# Sequence changes in a minibinder against a DUF4262 protein

The starting design is a 68-residue minibinder in which a set of β-strands is followed by a C-terminal helix. Its target is a DUF4262 domain-containing protein from Nostocales, and the sequence used here may represent one domain of that protein. At the outset, the binder has no reliably predicted position on the target.

Target sequence: MKDYVALLNDILKNVEGEPGWKVMGIAGDKENPGFAYTIGLYHNYKHPEIILFGLPIETALTLLNDVGDRVKGGEVIQPNVTYTDLVQKYPVIFKAIPNNDSDTREDLLGIAVRFYGHVSFPVLQFIWTDSKGKFPWESDCEMKTKLCQPLAWTE

Starting design: MKKPEKGDEKLGELERYGKKFTLYLDRDGIWYVLIRDVDADPDDYEAVEFDTMNEAFIYLSDEVFSAR

The predicted pose of the binder on its target:
């Protein structure tokens, strides 16, 4: 509770100052994978926010801050393009998350919804592979990798 | 109108749009946010009360993030 005011101050400091975004980390539980997401990429750079599921939070924070640095430098992350320079040895693909379920946006991105005042901001999901380079939609992807990455982007 | 009193717990403060917002929990368990213009007389403030912590947090975030 006391931490909530500090969180709001921290978000404002990072989004209105340097680096222009804040990465939120959300711990998982027995029924839900942990995830992380950005707040500010759309506000400052007109770039979709990024969400990432299923990796350890410190790893997710590092990866999303790395993406943020590239966006600040002018890069526009494209959905459905394979990136081989974000995770050593493994490919990454981003998928656009449909903006057609406000309840899901409020559940996953609650503080971003408060920041923007609506649910309509664009979001990409950062999707990573199992140890064999298989994405969750491939039939031979390890089940644990599939299950920790929800299919919010099924289109 | 709600007034800050000795014994009320000050939970934090933030400043935005020339206003200072301070979150309190009073001795009776009432949550309130004190709003004051940073250039105003200290006695010139507003207070908004809430029955629950969650309502106070929603109010604070909406006020702090507004102006988009």

All structures and effects described here come from comparing computed models of the complex, and none has been measured. Each step introduces one or more mutations into the reference, meaning the best design so far, and is judged against it. Mutations always refer to the binder.

## 1. Phe65Tyr + Arg68Glu

The first step adds a hydroxyl to Phe65 in the helix and reverses the charge of the terminal Arg68. Neither has an identifiable partner in the starting design. The variant is expected to be a weaker binder. Its placement is also uncertain, so no contact explains the loss, and the starting design remains the reference.

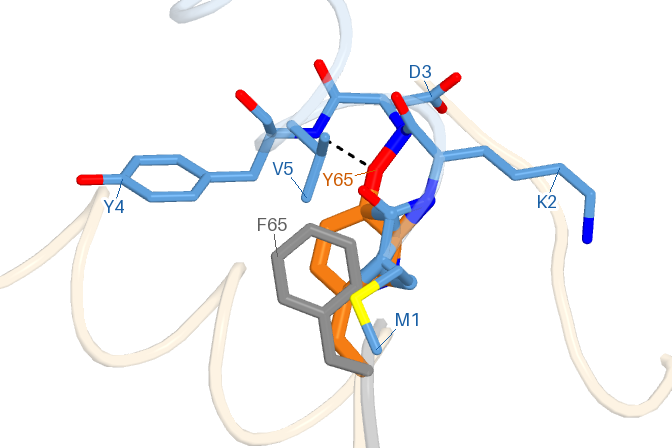
Phe65Tyr near target residues Met1 to Val5, with the old binder laid onto the new pose, the old side chain in gray, the new one in orange and the target residues in blue. Here and below, any dashes link polar atoms that lie close in one sampled model; the text goes by what most predictions agree on, which may be fewer bonds.

## 2. Glu9Met + Leu14Phe

Two residues of the first strand change, both without known contacts: Glu9 loses its charge and Leu14 becomes aromatic. A weaker binder is expected, and the pair is dropped. Making this strand more hydrophobic in this way does not give the binder a defined position.

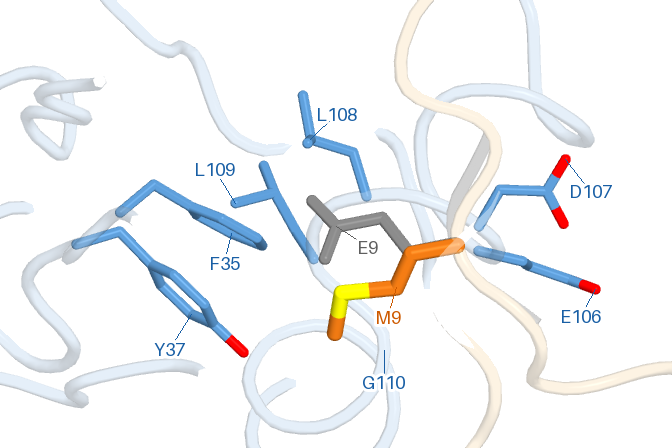
Glu9Met with target Phe35, Tyr37 and Glu106 to Gly110, the old binder overlaid on the new pose.

## 3. Leu60Arg

Leu60, a helix residue with no assignable partner, becomes a long, positively charged arginine. This design is expected to be a weaker binder and is set aside. The complex stays unresolved, but since the mutation stands alone, it suggests that position 60 suits a nonpolar side chain better than a charged one.

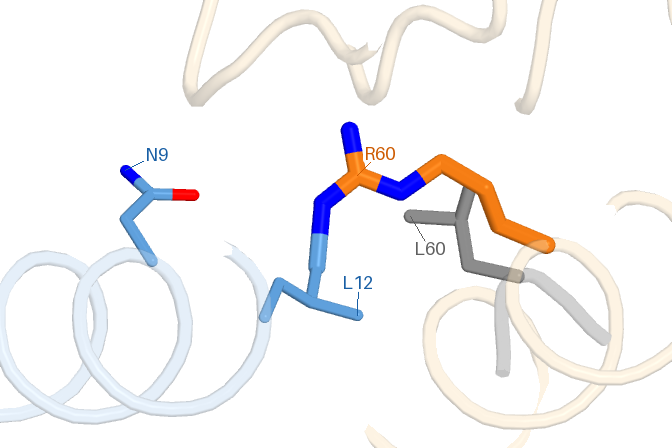
Leu60Arg beside target Asn9 and Leu12, with the old binder superimposed on the new pose.

## 4. Phe57Pro + Arg68Phe

Proline replaces Phe57 in the helix, and phenylalanine replaces Arg68 at the terminus. What the original residues touch is unknown. The result is expected to be a weaker binder, again with no settled placement, and is not kept. Proline lacks the backbone amide hydrogen that a helix uses for hydrogen bonding and may distort it, although the two mutations cannot be separated.

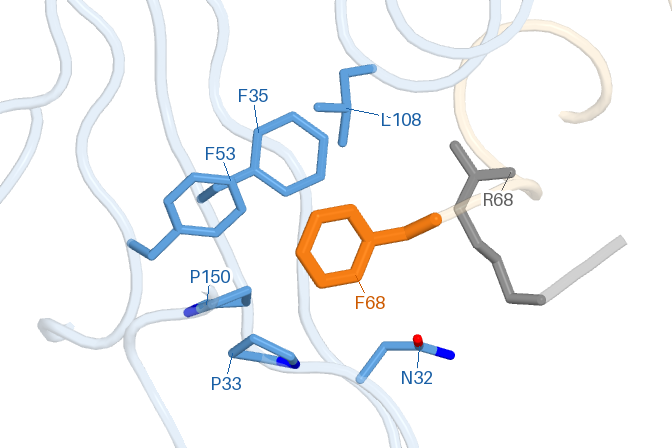
Arg68Phe with target residues including Phe35, Phe53 and Leu108, the old binder laid onto the new pose.

## 5. Arg68Gln

Here Arg68, still without a defined partner, changes alone to glutamine, which is polar but neutral. The variant is expected to bind about as well as the reference, which is retained. No clear binding mode emerges, and the terminal charge appears to matter little in this background.

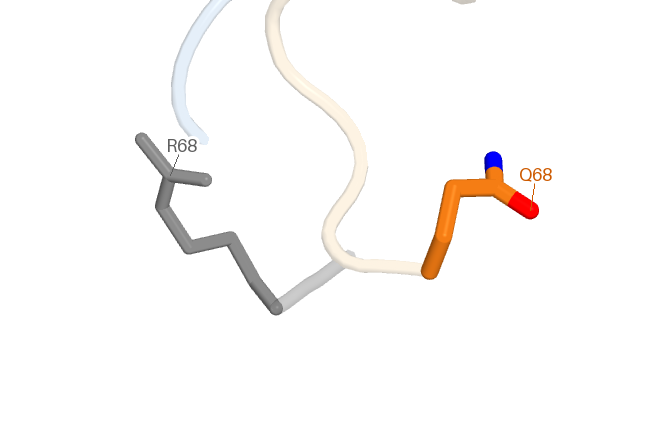
Arg68Gln with the old binder overlaid on the new pose and no target residue near enough to draw.

## 6. Phe57Asn + Phe65Tyr

Two helix phenylalanines with undetermined contacts become more polar, Phe57 losing its ring and Phe65 gaining a hydroxyl. Together they give what is expected to be a weaker binder, and both mutations are discarded. The variant cannot be placed reliably. Loss of hydrophobic surface on the helix is a possible cause.

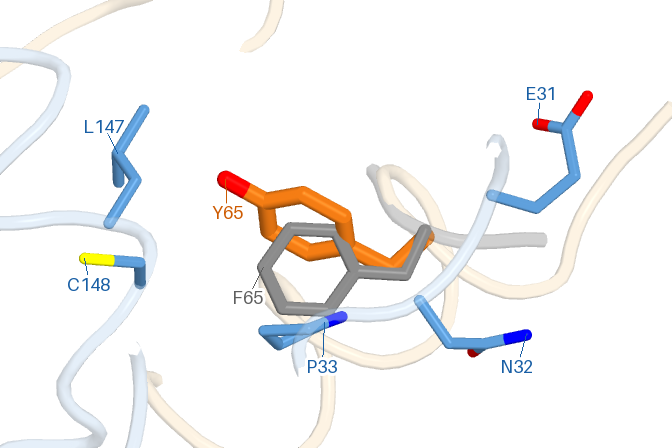
Phe65Tyr near target Glu31 to Pro33, Leu147 and Cys148, with the old binder superimposed on the new pose.

## 7. Arg16Met + Phe65Glu

This step removes the positive charge of Arg16 in the first strand and puts a negative charge in place of Phe65. Neither original residue has an established contact. The design is expected to be a weaker binder, so the reference stands. Its position is uncertain too. Every replacement of Phe65 so far accompanies a loss, but always alongside a second mutation.

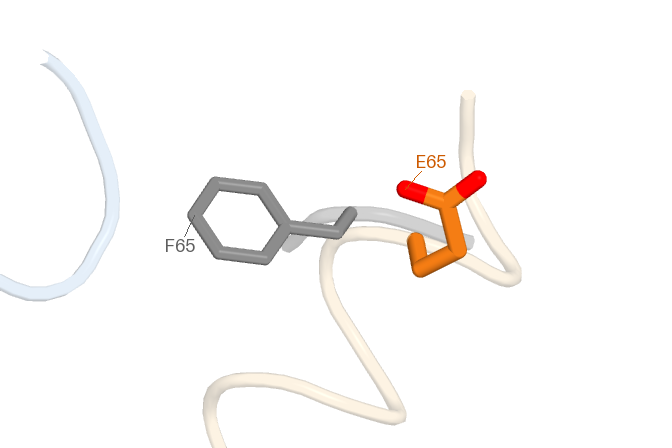
Phe65Glu with the old binder laid onto the new pose and no target residue within drawing distance.

## 8. Glu9Asp + Arg68Lys

Glu9 and Arg68, whose partners are undefined, each take a shorter side chain of the same charge. Predicted binding is essentially unchanged, and the mutations are not adopted. The binder still lacks a dependable position, consistent with such modest changes in chemistry.

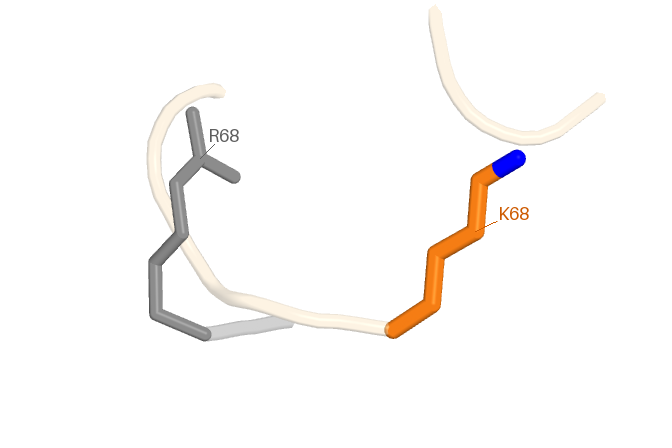
Arg68Lys with the old binder overlaid on the new pose and no target residue close enough to show.

## 9. Val64Asp

Val64, late in the helix and with no known target contact, becomes aspartate. The expectation is a weaker binder, and valine stays. There is no trustworthy interface to interpret, though a short, charged side chain could disturb nonpolar packing around the helix.

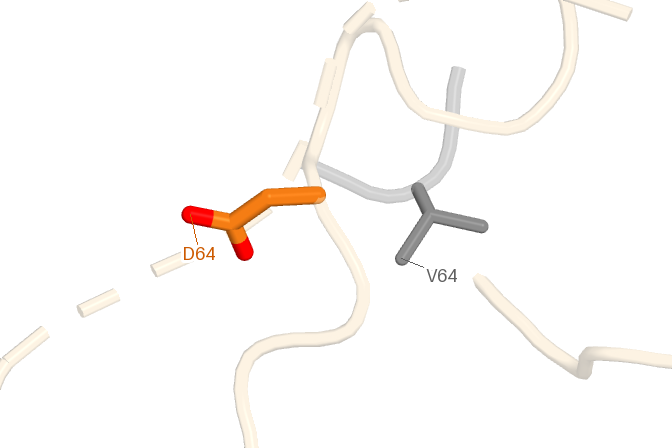
Val64Asp with the old binder superimposed on the new pose and no target residue in range.

## 10. Leu14Tyr + Leu23Phe

Aromatic residues replace Leu14 in the first strand and Leu23 in the second, neither of which has an assigned partner. This variant is expected to be a weaker binder and is dropped. Its placement remains unclear. As in step 2, a ring at position 14 accompanies a loss, but neither step isolates it.

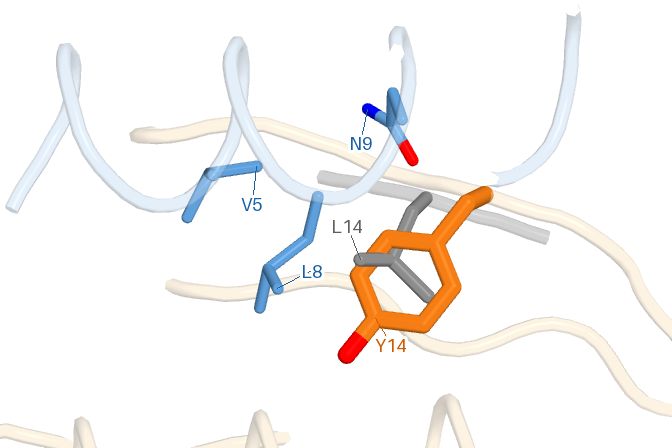
Leu14Tyr with target Val5, Leu8 and Asn9.

## 11. Leu14Ile

Leu14, still without defined contacts, changes to its isomer isoleucine. The design is expected to be a stronger binder and becomes the reference.

The binder now has a well-defined predicted position, with Ile14 resting against Val5, Leu8 and Asn9 on the target's N-terminal helix. Isoleucine branches at the β-carbon, a shape that favors β-strands. It probably steadies the strand while offering a compact nonpolar surface to the target's aliphatic side chains, which the bulkier phenylalanine and tyrosine may fit less well.

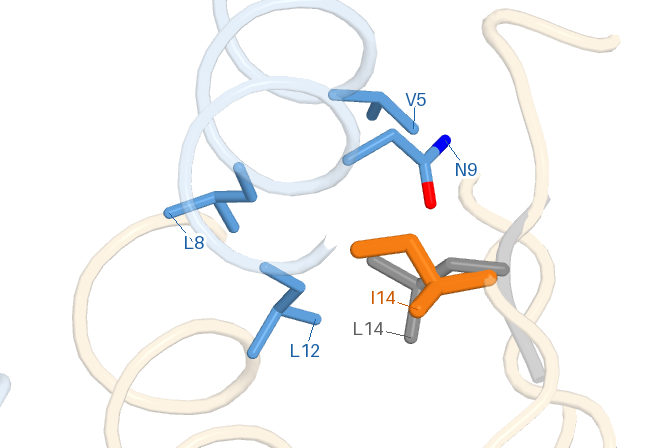
Leu14Ile with target Val5, Leu8, Asn9 and Leu12.

## 12. Leu11Val + Gly12Leu

In the first strand, Leu11 lies against target Lys2, and Gly12 just grazes target Val5. The former is shortened to valine and the latter enlarged to leucine. A much weaker binder is expected, and neither mutation is kept.

The defined binding mode disappears. A leucine at position 12 may leave too little room for the strand to approach the target helix, although shortening Leu11 could also contribute.

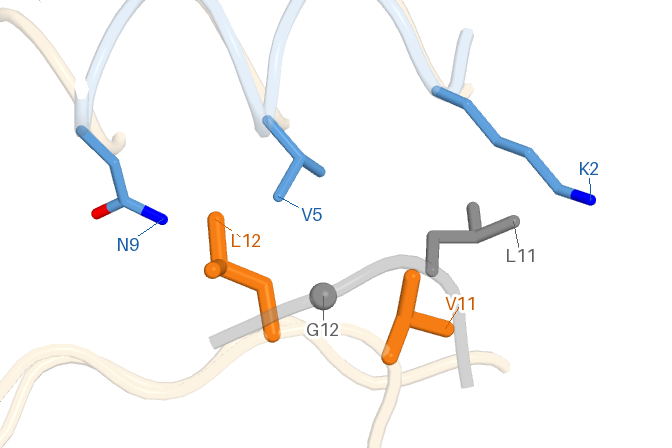
Leu11Val + Gly12Leu with target Lys2, Val5 and Asn9.

## 13. Met53Gln + Asn54Asp

Early in the binder helix, Met53 contacts target Met1, while Asn54 has no persistent partner. They become glutamine and aspartate, respectively. The variant is expected to be a much stronger binder, and both mutations join Leu14Ile in the reference.

Gln53 forms a hydrogen bond to the backbone of target Lys2 and lies against target Tyr4, and Asp54 forms a hydrogen bond to that same tyrosine. Farther along the helix, binder Val64 loses contact with target Leu12. Directional polar bonds probably fix this end of the helix more precisely than the contact between two flexible methionines. Both new residues participate, so the gain belongs to the pair.

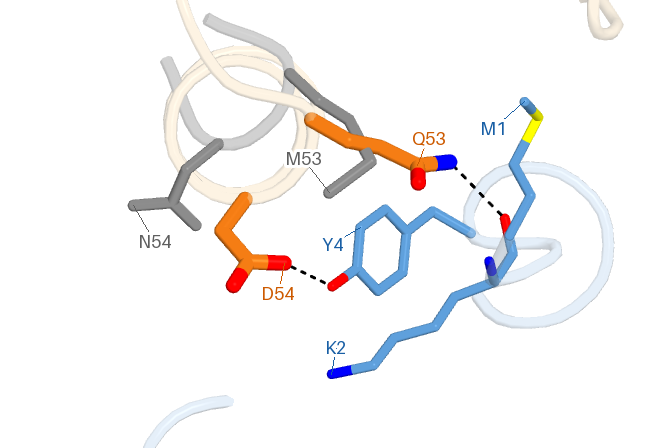
Met53Gln + Asn54Asp with target Met1, Lys2 and Tyr4.

## 14. Trp31Phe

Trp31, in the third strand, makes no lasting contact with the target and is reduced to phenylalanine. This is expected to give a stronger binder, and the mutation is carried forward.

Phe31 does not engage the target either. Elsewhere, binder Tyr17 gains a hydrogen bond and close contact with target Glu16, while binder Phe65 loses its contact with target Ile11. The effect therefore seems indirect: the smaller ring may adjust the binder's own packing and bring the Tyr17 loop toward the target.

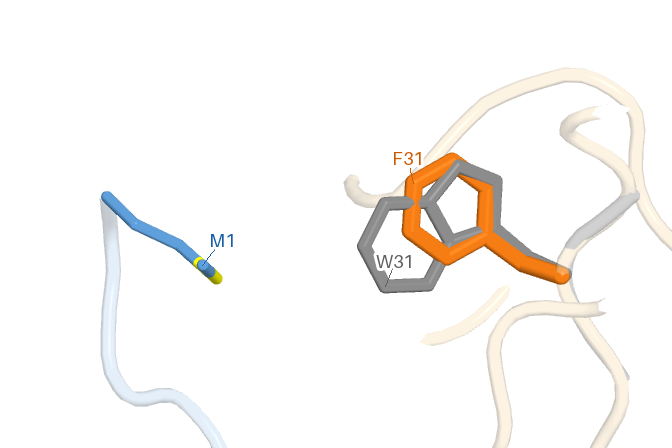
Trp31Phe with target Met1.

## 15. Lys20Ile + Ile35Val

Lys20 in the second strand becomes isoleucine, and Ile35 in the third becomes valine. Neither touches the target consistently. The design is expected to be a much weaker binder and is rejected.

The new residues also lack steady target contacts, yet the interface changes. Binder Tyr17 loses its interactions with target Glu16, and binder Leu60 leaves target Leu8. Binder Val64 and Phe65 regain contact with target Leu12 and Ile11, respectively. The binder appears to shift into a less favorable arrangement, though this step alone cannot show which mutation is responsible.

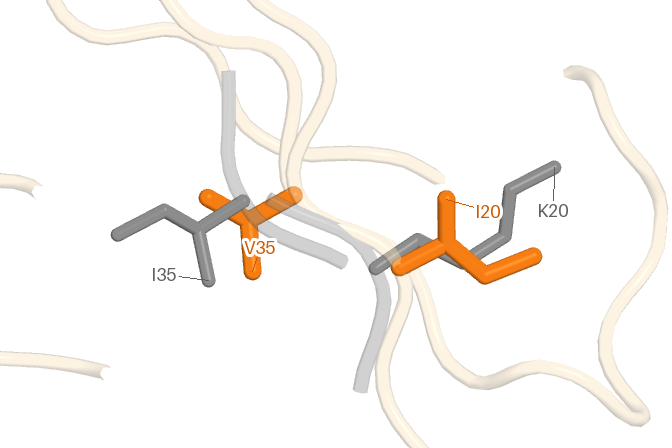
Lys20Ile + Ile35Val, with no target residue near enough to draw.

## 16. Arg16Trp

Arg16 lies along target Leu12 and forms a salt bridge with target Glu16. With tryptophan in its place, the design is expected to be a weaker binder, so arginine is retained.

Trp16 touches both target residues but cannot pair with the glutamate's charge, and neighboring Tyr17 also loses its hold on target Glu16. Binder Arg68 takes up a salt bridge to that glutamate, and binder Val64 and Phe65 again meet target Leu12 and Ile11. These gains apparently do not compensate. Arginine probably suits position 16 because it combines a nonpolar stem for the leucine with a charged tip for the glutamate.

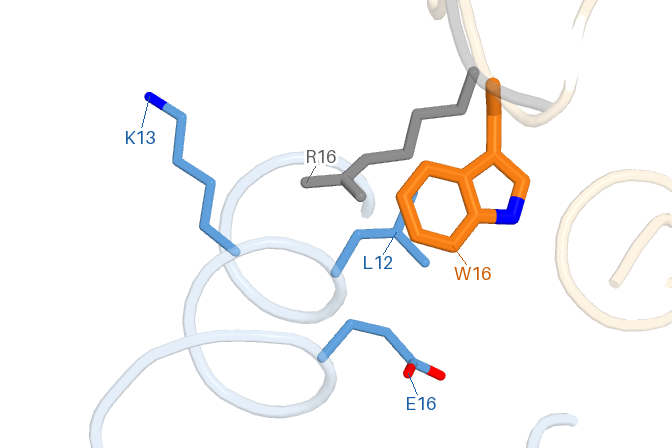
Arg16Trp with target Leu12, Lys13 and Glu16.

## 17. Gly12Ala

Gly12, in marginal contact with target Val5, gains a single methyl group. The variant is expected to be a much weaker binder, and glycine stays in the reference.

As in step 12, the binder can no longer be placed with confidence, and this time position 12 alone is responsible. The results for alanine and leucine both suggest that there is no room for a side chain here, or that the strand needs a backbone conformation that glycine adopts most easily.

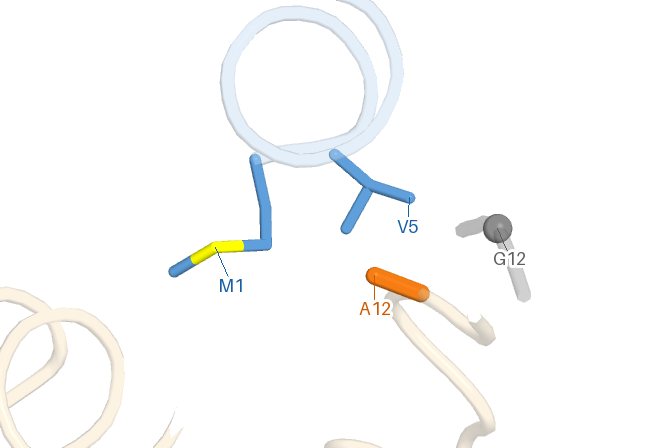
Gly12Ala with target Met1 and Val5.

## 18. Ile35Val

Ile35, which has no regular target partner, is now shortened to valine on its own. The design is expected to be neither a stronger nor a weaker binder to any clear degree, and the reference is unchanged. Val35 likewise makes no steady contact. The large loss in step 15 thus points to Lys20Ile, either alone or in combination with Ile35Val.

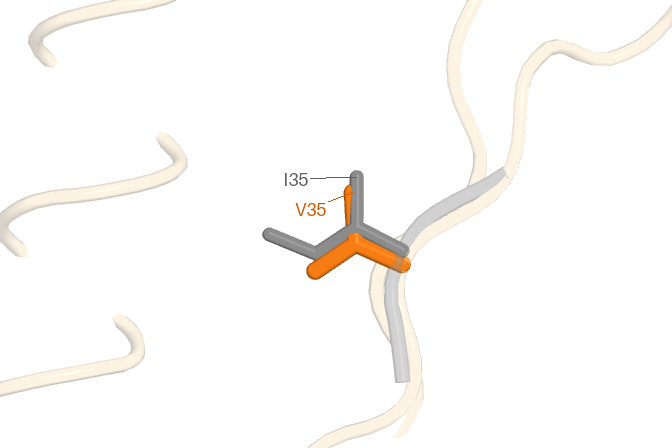
Ile35Val, with no target residue close enough to show.

## 19. Pro4Val + Leu23Met

Pro4, in the N-terminal loop and without a stable target contact, becomes valine. Leu23, which rests against target Val5, becomes methionine. The pair is expected to make a stronger binder and enters the reference.

Val4 gains no lasting contact, and Met23 only brushes target Val5, so the contacts do not explain the improvement. A change in the binder's internal packing or loop flexibility is possible, and neither mutation can be credited separately.

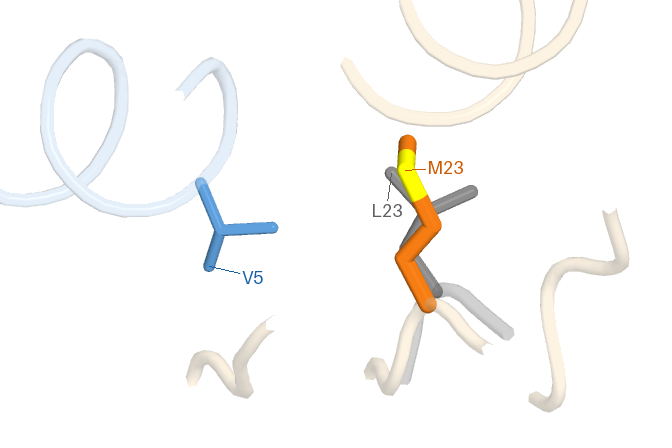
Leu23Met with target Val5.

## The resulting design and what the target favors

The best design is that of step 19, which carries Pro4Val + Leu14Ile + Leu23Met + Trp31Phe + Met53Gln + Asn54Asp. It is expected to be a much stronger binder than the starting design, and its interface is predicted with confidence.

Final design: MKKVEKGDEKLGEIERYGKKFTMYLDRDGIFYVLIRDVDADPDDYEAVEFDTQDEAFIYLSDEVFSAR

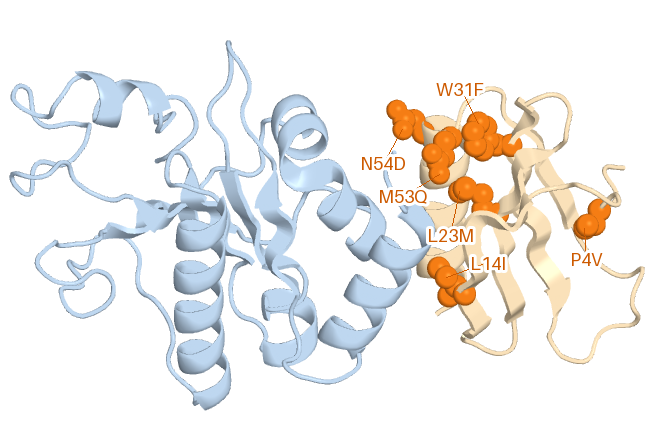
The whole final complex, with the target in pale blue, the binder in pale orange and the side chains that differ from the start as orange spheres.

The predictions favor a binder that covers the target's N-terminal helix and the nearby helical residues Ile111, Arg114 and Phe115, using a strand and a helix together. On the strand, they favor a compact, β-branched hydrophobic residue at position 14, where isoleucine meets target Val5, Leu8 and Asn9. Beside it, the backbone of binder Glu13 forms a hydrogen bond to target Asn9, and position 12 is best left as glycine. Target Glu16 is best met by a positive charge and a hydrogen-bond donor, supplied by binder Arg16 and Tyr17.

The binder helix presents a hydrophobic middle with polar contacts at either end. Gln53 and Asp54, favored as a pair, bond to the backbone of target Lys2 and to target Tyr4. Binder Phe57 covers target Tyr4, Leu8 and Ile111, binder Leu60 and Ser61 adjoin target Leu8, and binder Phe65 sits among target Leu8, Leu12, Ile111, Arg114 and Phe115. Binder Ile58 and Asp62 meet target Arg114, the aspartate through a salt bridge, while binder Arg68 lies against target Phe115 and bonds to its backbone. Support for the side chains from position 57 onward comes mainly from the final model, since none is varied once the binding mode is defined.

The predictions argue against a side chain at position 12, tryptophan at 16, arginine at 60 and aspartate at 64. With less certainty, because the evidence comes from paired mutations, they also discourage aromatic residues at 14, isoleucine at 20 and replacement of Phe57 or Phe65. Outside the interface, they favor phenylalanine over tryptophan at 31, and Val4 together with the lightly contacting Met23. Changes at such supporting positions are best judged by whether the whole modelled interface holds, particularly around target Tyr4, Leu8 and Glu16.